User: The target is the tRNA threonylcarbamoyladenosine biosynthesis protein TsaE.

Target sequence: MKLTFSYDELPEAARRFWETFPDKQVFALDGEMGAGKTTFVKALCAAQGVEDATASPTFSIINEYRFKNGGQQERIIYHLDLYRLRSLEEAAGAGVEDCLYHPDAICFVEWPEIIEPLLPADTVYVFLSVTPDQKRRIVAGSARPGDLTPSPQ

Starting minibinder: DKEEKYEETFEIFLLIMKKRLKRAKAKGKDIKKIKKILKRLENAKKNLKDFDEEDYKRMRAIFQEFMKNA

Structure prediction before any mutation:
Amino acid sequence: MKLTFSYDELPEAARRFWETFPDKQVFALDGEMGAGKTTFVKALCAAQGVEDATASPTFSIINEYRFKNGGQQERIIYHLDLYRLRSLEEAAGAGVEDCLYHPDAICFVEWPEIIEPLLPADTVYVFLSVTPDQKRRIVAGSARPGDLTPSPQ
Amino acid sequence: DKEEKYEETFEIFLLIMKKRLKRAKAKGKDIKKIKKILKRLENAKKNLKDFDEEDYKRMRAIFQEFMKNA
Repeated sequence: MKLTFSYDELPEAARRFWETFPDKQVFALDGEMGAGKTTFVKALCAAQGVEDATASPTFSIINEYRFKNGGQQERIIYHLDLYRLRSLEEAAGAGVEDCLYHPDAICFVEWPEIIEPLLPADTVYVFLSVTPDQKRRIVAGSARPGDLTPSPQ
Repeated sequence: DKEEKYEETFEIFLLIMKKRLKRAKAKGKDIKKIKKILKRLENAKKNLKDFDEEDYKRMRAIFQEFMKNA
């Protein structure tokens, strides 16, 4: 999928995103600092029914949101912010793999490069950028955009 | 160094699989499949100098499939 939107269009962009990927669980987000990755994740969480997206500590690389959409079974969203992660070993020690392979949880991964070997095969890759006119652009799919993983060359 | 990157990756796969083995043992679950995959990964690590990119992708796919089904 490809979307271009302004900040006030975030709720509609989130709705269209979920319409495109209704059965996907793991989303690897990449893009430059300030492209709006965290803001977009919060909009995606809100579209799933999360009312308080700020409940997790800011020091944790793993943020957990537990909520009930429509008063049914409890749902879980993990938000991994890996900007300061130093190694795959540190990721495994924190239990990142349990979030990525949770049978029922949605998992958002900011700065996914260092844990790329651990990502599930059905991961959706999301690249965020800023357009010249200061809108936000998303390119998302099962194929990685060229900037998410270093080229072999 | 491609060989060094593969070695670090396989060491982490083995670490994670050993965590899952310990968890499965504690729950009294069948551990045969976990042990079989661990043996395959340990053998792959011993032969890393002979690995190409397709061998790496194959071993990663084995890990990914196990994690989805465990």

Expert: Structures and binding changes alike are computed rather than measured, reflecting how a model judges each variant's interface.

User: What's the predicted binding outcome of T9F?

Expert: A large reduction. Thr9, in the binder's first helix, rests against target Pro117. Phe9 keeps that contact, but binder Phe13 and Ile16 both lose target Leu118, suggesting that the bulky ring pries its neighbours away. The starting design remains the running best.

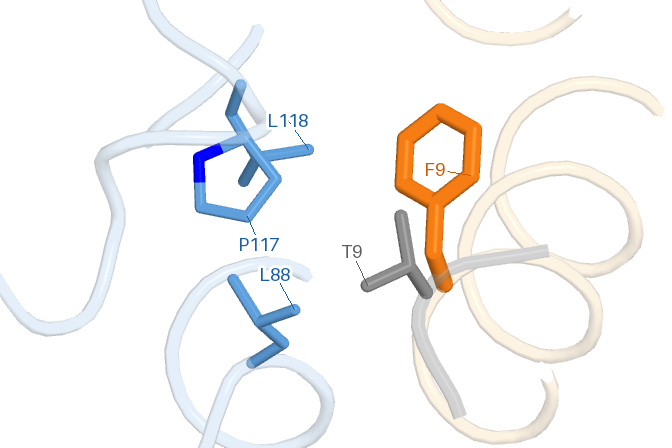
T9F, with the old side chain in gray, the new in orange, and target Leu88, Pro117 and Leu118 in blue. Here and below, any dashes link polar atoms that lie close in one sampled model; the text goes by what most predictions agree on, which may be fewer bonds.

User: Would I12V tighten or loosen the grip on the target?

Expert: Tighten it, the model predicts. In the first helix, Val12 meets target Leu88 and Glu89 just as Ile12 does. The shorter side chain may fit more comfortably, though the contacts don't reveal why. I12V joins the running best.

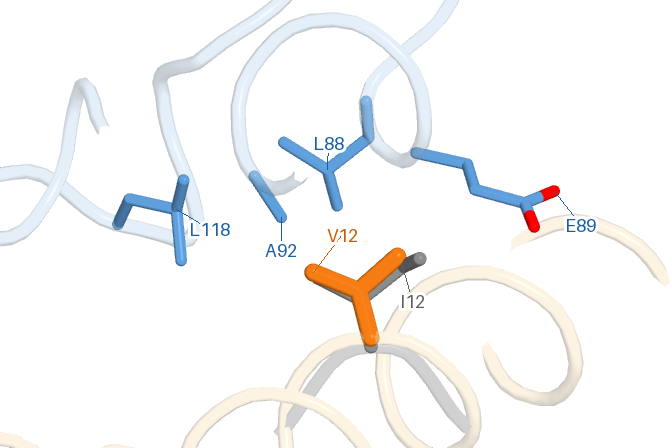
I12V beside target Leu88, Glu89, Ala92 and Leu118.

User: In which direction do M67I and K68N together push binding?

Expert: Sharply downward, by prediction. In the binder's third helix, Ile67 keeps methionine's contacts with target Glu97 and Tyr101. Lys68 lies against target Tyr101 and Pro120 and forms a salt bridge with Asp122, whereas Asn68 only grazes Tyr101. Binder Arg60 also lets go of target Glu116. This mutant can't separate the two effects, and both mutations are dropped.

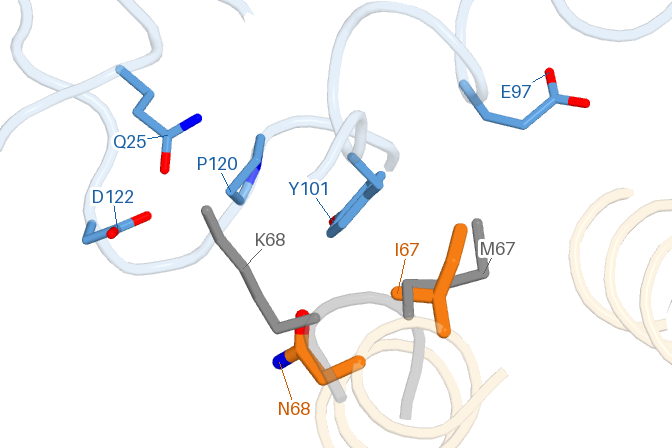
M67I and K68N with target Glu97, Tyr101, Pro120 and Asp122.

User: What does K2E do to binding?

Expert: No meaningful shift is predicted. Neither lysine nor glutamate has a lasting target contact at this end of the first helix, which probably makes the charge reversal unimportant. Lys2 stays.

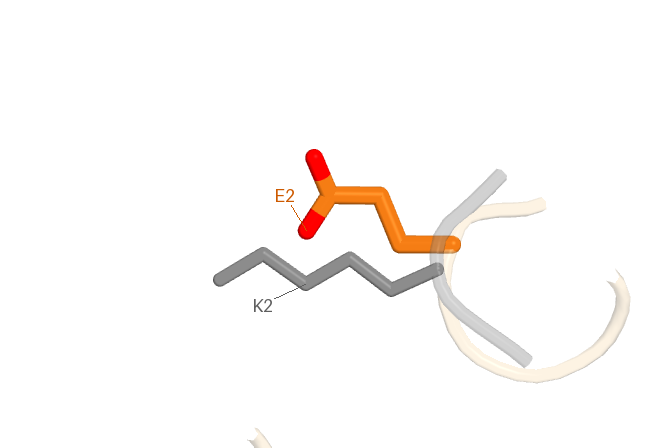
K2E, with no target residue close enough to draw.

User: Would R60H strengthen or weaken the hold?

Expert: Weaken it, in the model. From the third helix, Arg60 forms a salt bridge with target Glu116, hydrogen-bonds to the backbones of Glu116 and Pro117, and leans on Pro117. His60 keeps only the Pro117 interactions. Shorter and mostly neutral, it avoids arginine's close approach to positively charged target Arg144, but that apparently doesn't repay losing Glu116. Arg60 stays.

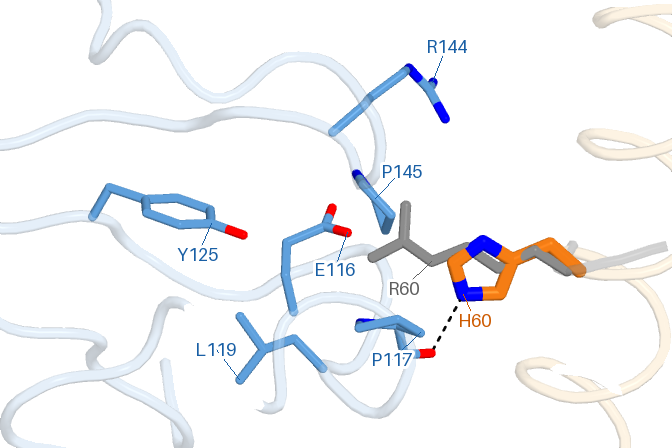
R60H near target Glu116, Pro117 and Arg144.

User: Which way do V12H and M67Y move binding?

Expert: Far downward, as modelled. Binder Val12 normally meets target Leu88 and Glu89, and binder Met67 meets target Glu97 and Tyr101. This mutant can't be placed reliably, so its new contacts are unknown. Either ring might crowd its site, and neither is carried forward.

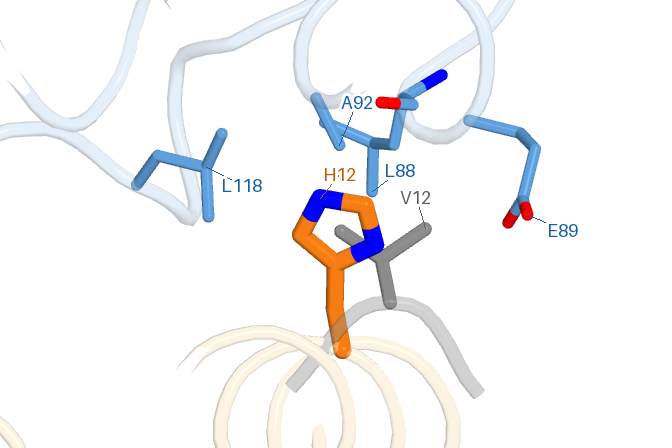
V12H with target Leu88, Glu89, Ala92 and Leu118.

User: What's the outcome of M67I alone?

Expert: A large predicted reduction. Ile67 keeps target Tyr101 but loses Glu97, while binder Thr9 picks up target Leu88. So M67I does damage without K68N. Because the Glu97 contact survives in that double mutant, its loss is probably not the whole story; the site may need methionine's flexible, unbranched shape. Met67 stays.

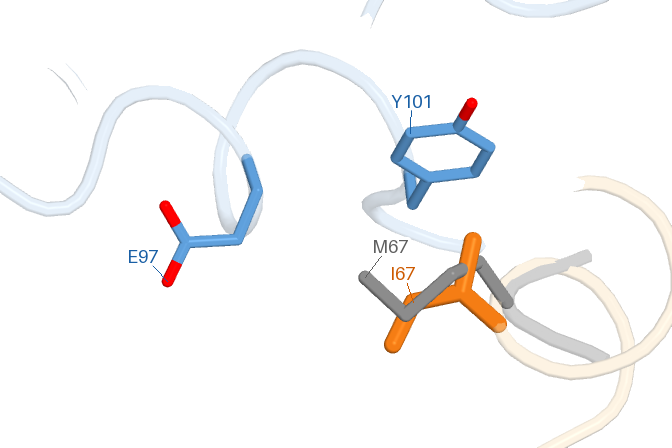
M67I beside target Glu97 and Tyr101.

User: Would E7R with E11K tighten or loosen the grip?

Expert: The prediction is a tighter grip. Neither first-helix glutamate has a steady partner on the target, and Arg7 has none either, but Lys11 forms a salt bridge with target Glu89. Trading negative charges for positive ones plausibly suits this acidic surface, though neither mutation can be credited alone. Both enter the running best.

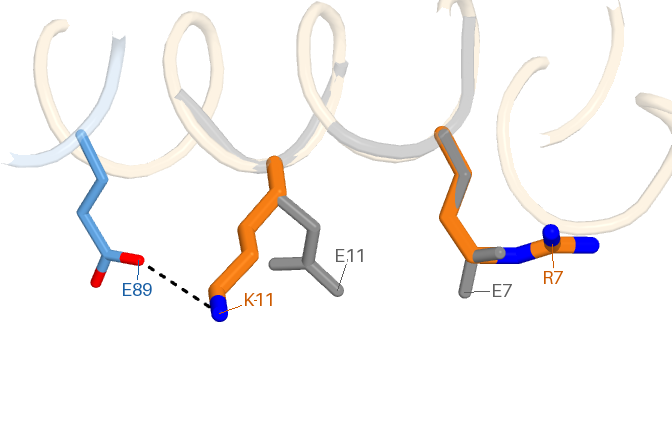
E7R and E11K with target Glu89.

User: In which direction does E8D push binding?

Expert: Nowhere; predicted binding stays about level. Glu8, in the first helix, sits near the like charge of target Glu89. The shorter Asp8 avoids that approach and only brushes target Leu88, perhaps too small a change to matter. Glu8 stays.

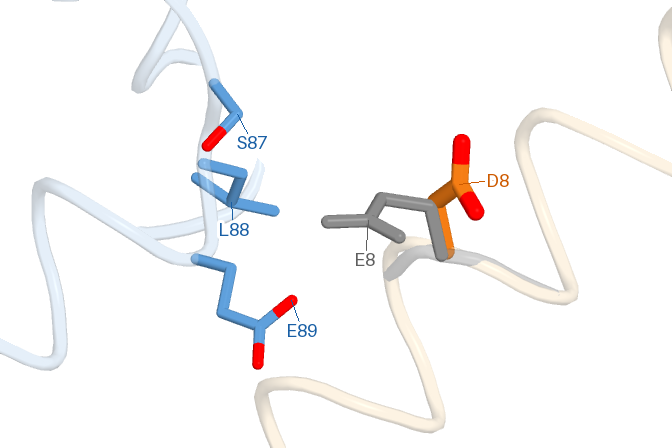
E8D near target Ser87, Leu88 and Glu89.

User: What's the binding outcome of M67R?

Expert: A large reduction is expected. Arg67 keeps target Tyr101 and gives up Glu97. It also touches target Pro120, forms a salt bridge with Asp122, and hydrogen-bonds to Gln25 and the Leu100 backbone. Those added contacts don't explain the drop, although tucking a charge into methionine's place may be costly. The running best keeps Met67.

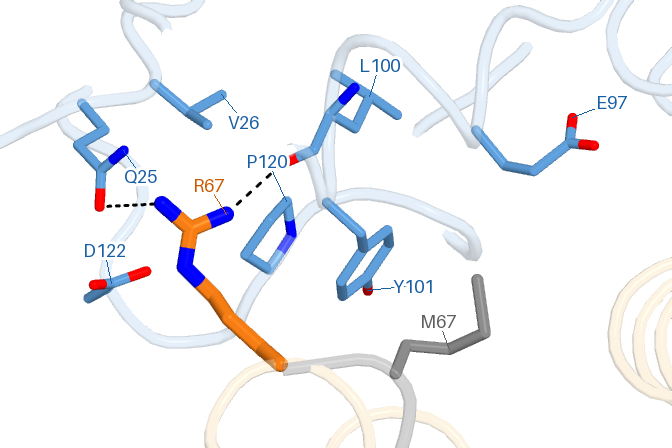
M67R among target Gln25, Glu97, Leu100, Tyr101, Pro120 and Asp122.

User: Would T9M firm up or loosen the hold?

Expert: Loosen it greatly, the model says. Met9 touches target Pro117 as threonine does, and binder Lys68 gains a contact with target Tyr101, so the contacts offer no clear cause. Like phenylalanine, methionine may simply extend too far here. The mutation is dropped.

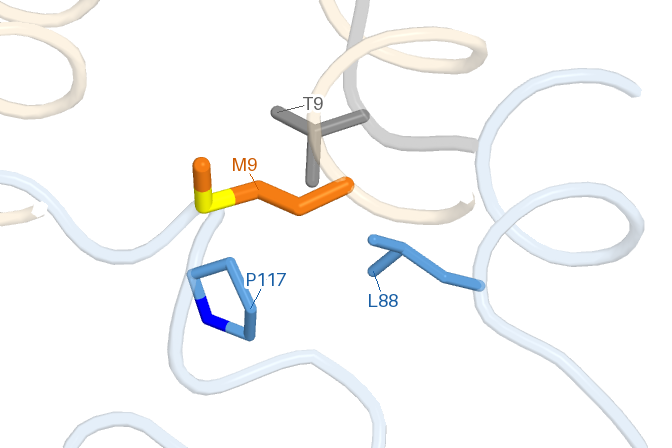
T9M beside target Leu88 and Pro117.

User: Which way does T9I push binding?

Expert: Upward, by prediction. Ile9 keeps target Pro117 and adds Leu88. Isoleucine branches next to the backbone like threonine, unlike phenylalanine or methionine, and is wholly nonpolar. That combination probably matters more than merely reaching Leu88, which Thr9 also does in some unimproved mutants. T9I joins the running best.

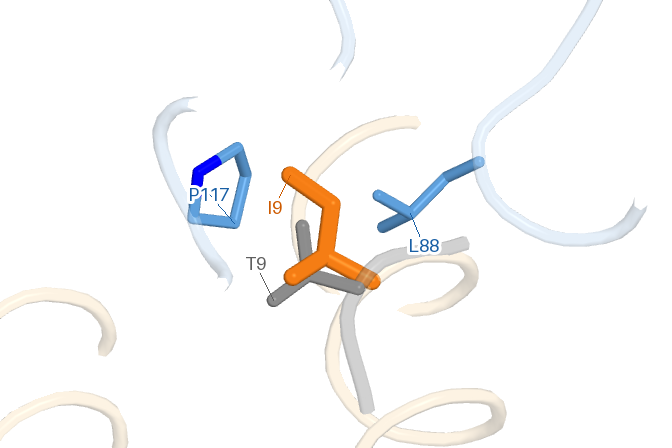
T9I beside target Leu88 and Pro117.

User: What comes of Y56R with F63S?

Expert: A large reduction in predicted binding. In the binder's third helix, Tyr56 rests on target Pro117, and Phe63 on target Tyr101 and Leu118. The mutant has no trustworthy placement from which to read contacts. Stripping aromatic rings from a hydrophobic patch is a plausible cause, but each mutation's share is unknown. Neither is kept.

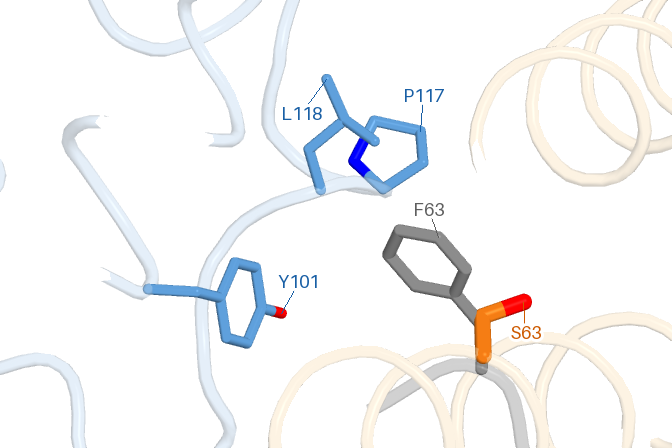
F63S with target Tyr101, Pro117 and Leu118.

User: Would Q64R tighten or loosen the grip?

Expert: Neither, the model suggests. Both side chains reach from the third helix to hydrogen-bond with the backbone of target Leu119 and touch Ala121. Binder Arg60 loses its hydrogen bonds to the backbones of target Glu116 and Pro117, without evident net cost. Gln64 stays.

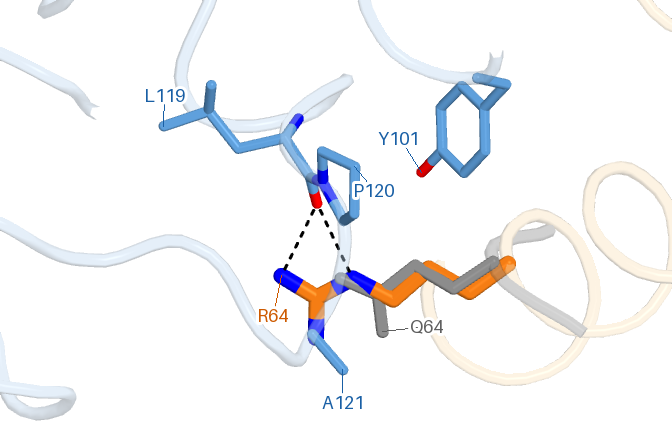
Q64R near target Leu119, Pro120 and Ala121.

User: In which direction do R20G and F63M take binding?

Expert: Steeply downward, as computed. First-helix Arg20 forms a salt bridge with target Asp98, and binder Phe63 covers target Tyr101 and Leu118; neither replacement holds a steady contact. Binder Phe13 and Ile16 also lose Leu118, and Ile16 loses target Ala92. New contacts from binder Met67 to target Leu118 and binder Lys11 to target Glu89 apparently don't compensate. Either mutation could be responsible, and both are dropped.

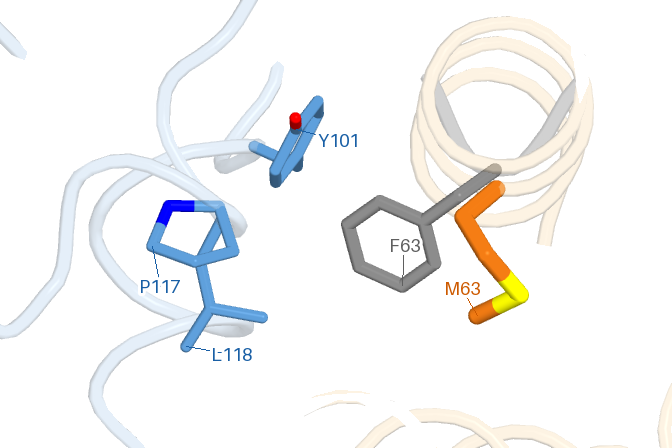
F63M with target Tyr101, Pro117 and Leu118.

User: What's the outcome of R23F with M67W?

Expert: A large predicted loss of binding. In the first helix, Phe23 forfeits arginine's salt bridge with target Asp98 and finds no stable partner. Trp67 still meets target Glu97 and Tyr101, but binder Lys68 loses its bridge to target Asp122, and binder Arg60 stops leaning on target Pro117. The missing charge, the added bulk or both may be to blame. The running best is unchanged.

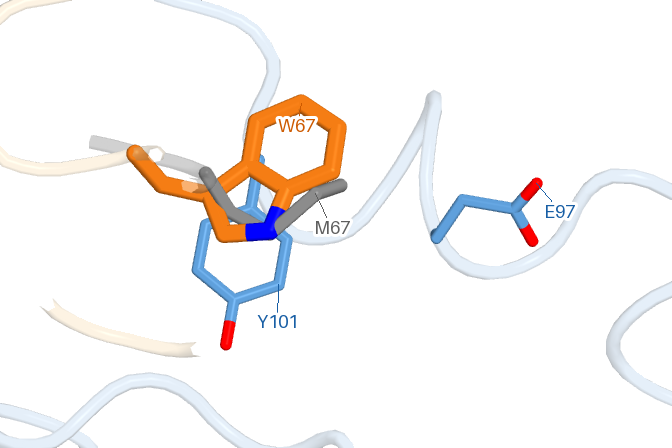
M67W beside target Glu97 and Tyr101.

User: Would I16R with R60E strengthen or weaken the grip?

Expert: Weaken it severely, by prediction. First-helix Ile16 normally nestles among target Ala92, Glu97 and Leu118, while binder Arg60 holds target Glu116 and Pro117. The mutant's position is too uncertain to assign contacts. Arg16 might crowd a snug site, and Glu60 might repel Glu116, but these remain guesses. Neither is kept.

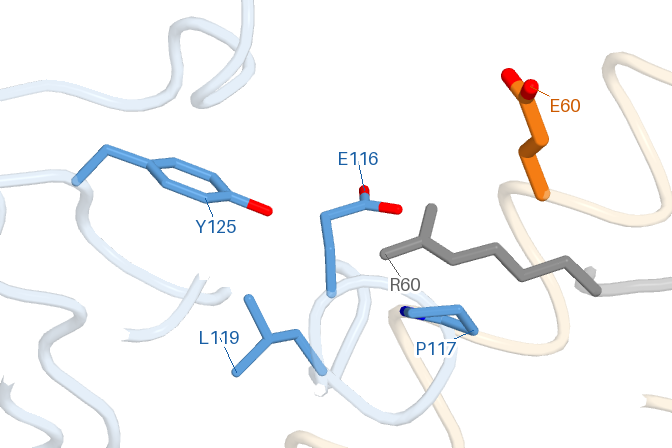
R60E, with the mutant laid onto the earlier design's pose, near target Glu116, Pro117, Leu119 and Tyr125.

User: Which design is best overall?

Expert: The one carrying E7R, T9I, E11K and I12V. It is predicted to bind far better than the start, with a confidently modelled interface.

Final sequence: DKEEKYREIFKVFLLIMKKRLKRAKAKGKDIKKIKKILKRLENAKKNLKDFDEEDYKRMRAIFQEFMKNA

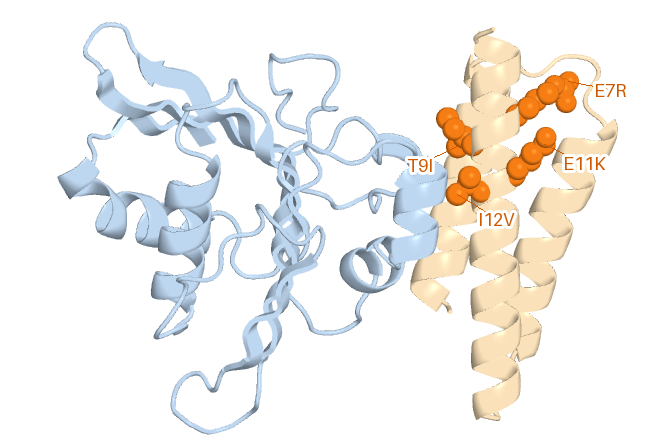
The whole final complex, with the target in pale blue, the binder in pale orange, and side chains that differ from the start as orange spheres.

User: What does this target want from a binder?

Expert: The predictions favor a closely fitted hydrophobic centre. On the binder's first helix, that means compact, branched Ile9 and Val12 against target Leu88, with binder Phe13 and Ile16 against target Leu118. On the third helix, the best design keeps aromatic Tyr56 and Phe63 over the target's Pro117, Leu118 and Tyr101 patch, and flexible Met67 beside target Glu97 and Tyr101.

Around that centre, they favor positive charge facing the target's acids: binder Lys19 to Glu97, Arg20 and Arg23 to Asp98, Arg60 to Glu116, and Lys68 to Asp122. Binder Arg7 and Lys11 help as a pair, although the Lys11 salt bridge doesn't persist in the final model. At binder position 64, either glutamine or arginine can supply the hydrogen bond to the target's backbone.

They disfavor long or bulky side chains at binder position 9, isoleucine or arginine at 67, and histidine at 60. Replacing binder Ile16, Arg20, Arg23, Tyr56 or Phe63, or putting rings at 12 or 67, also looks risky, though that evidence comes only from paired mutations.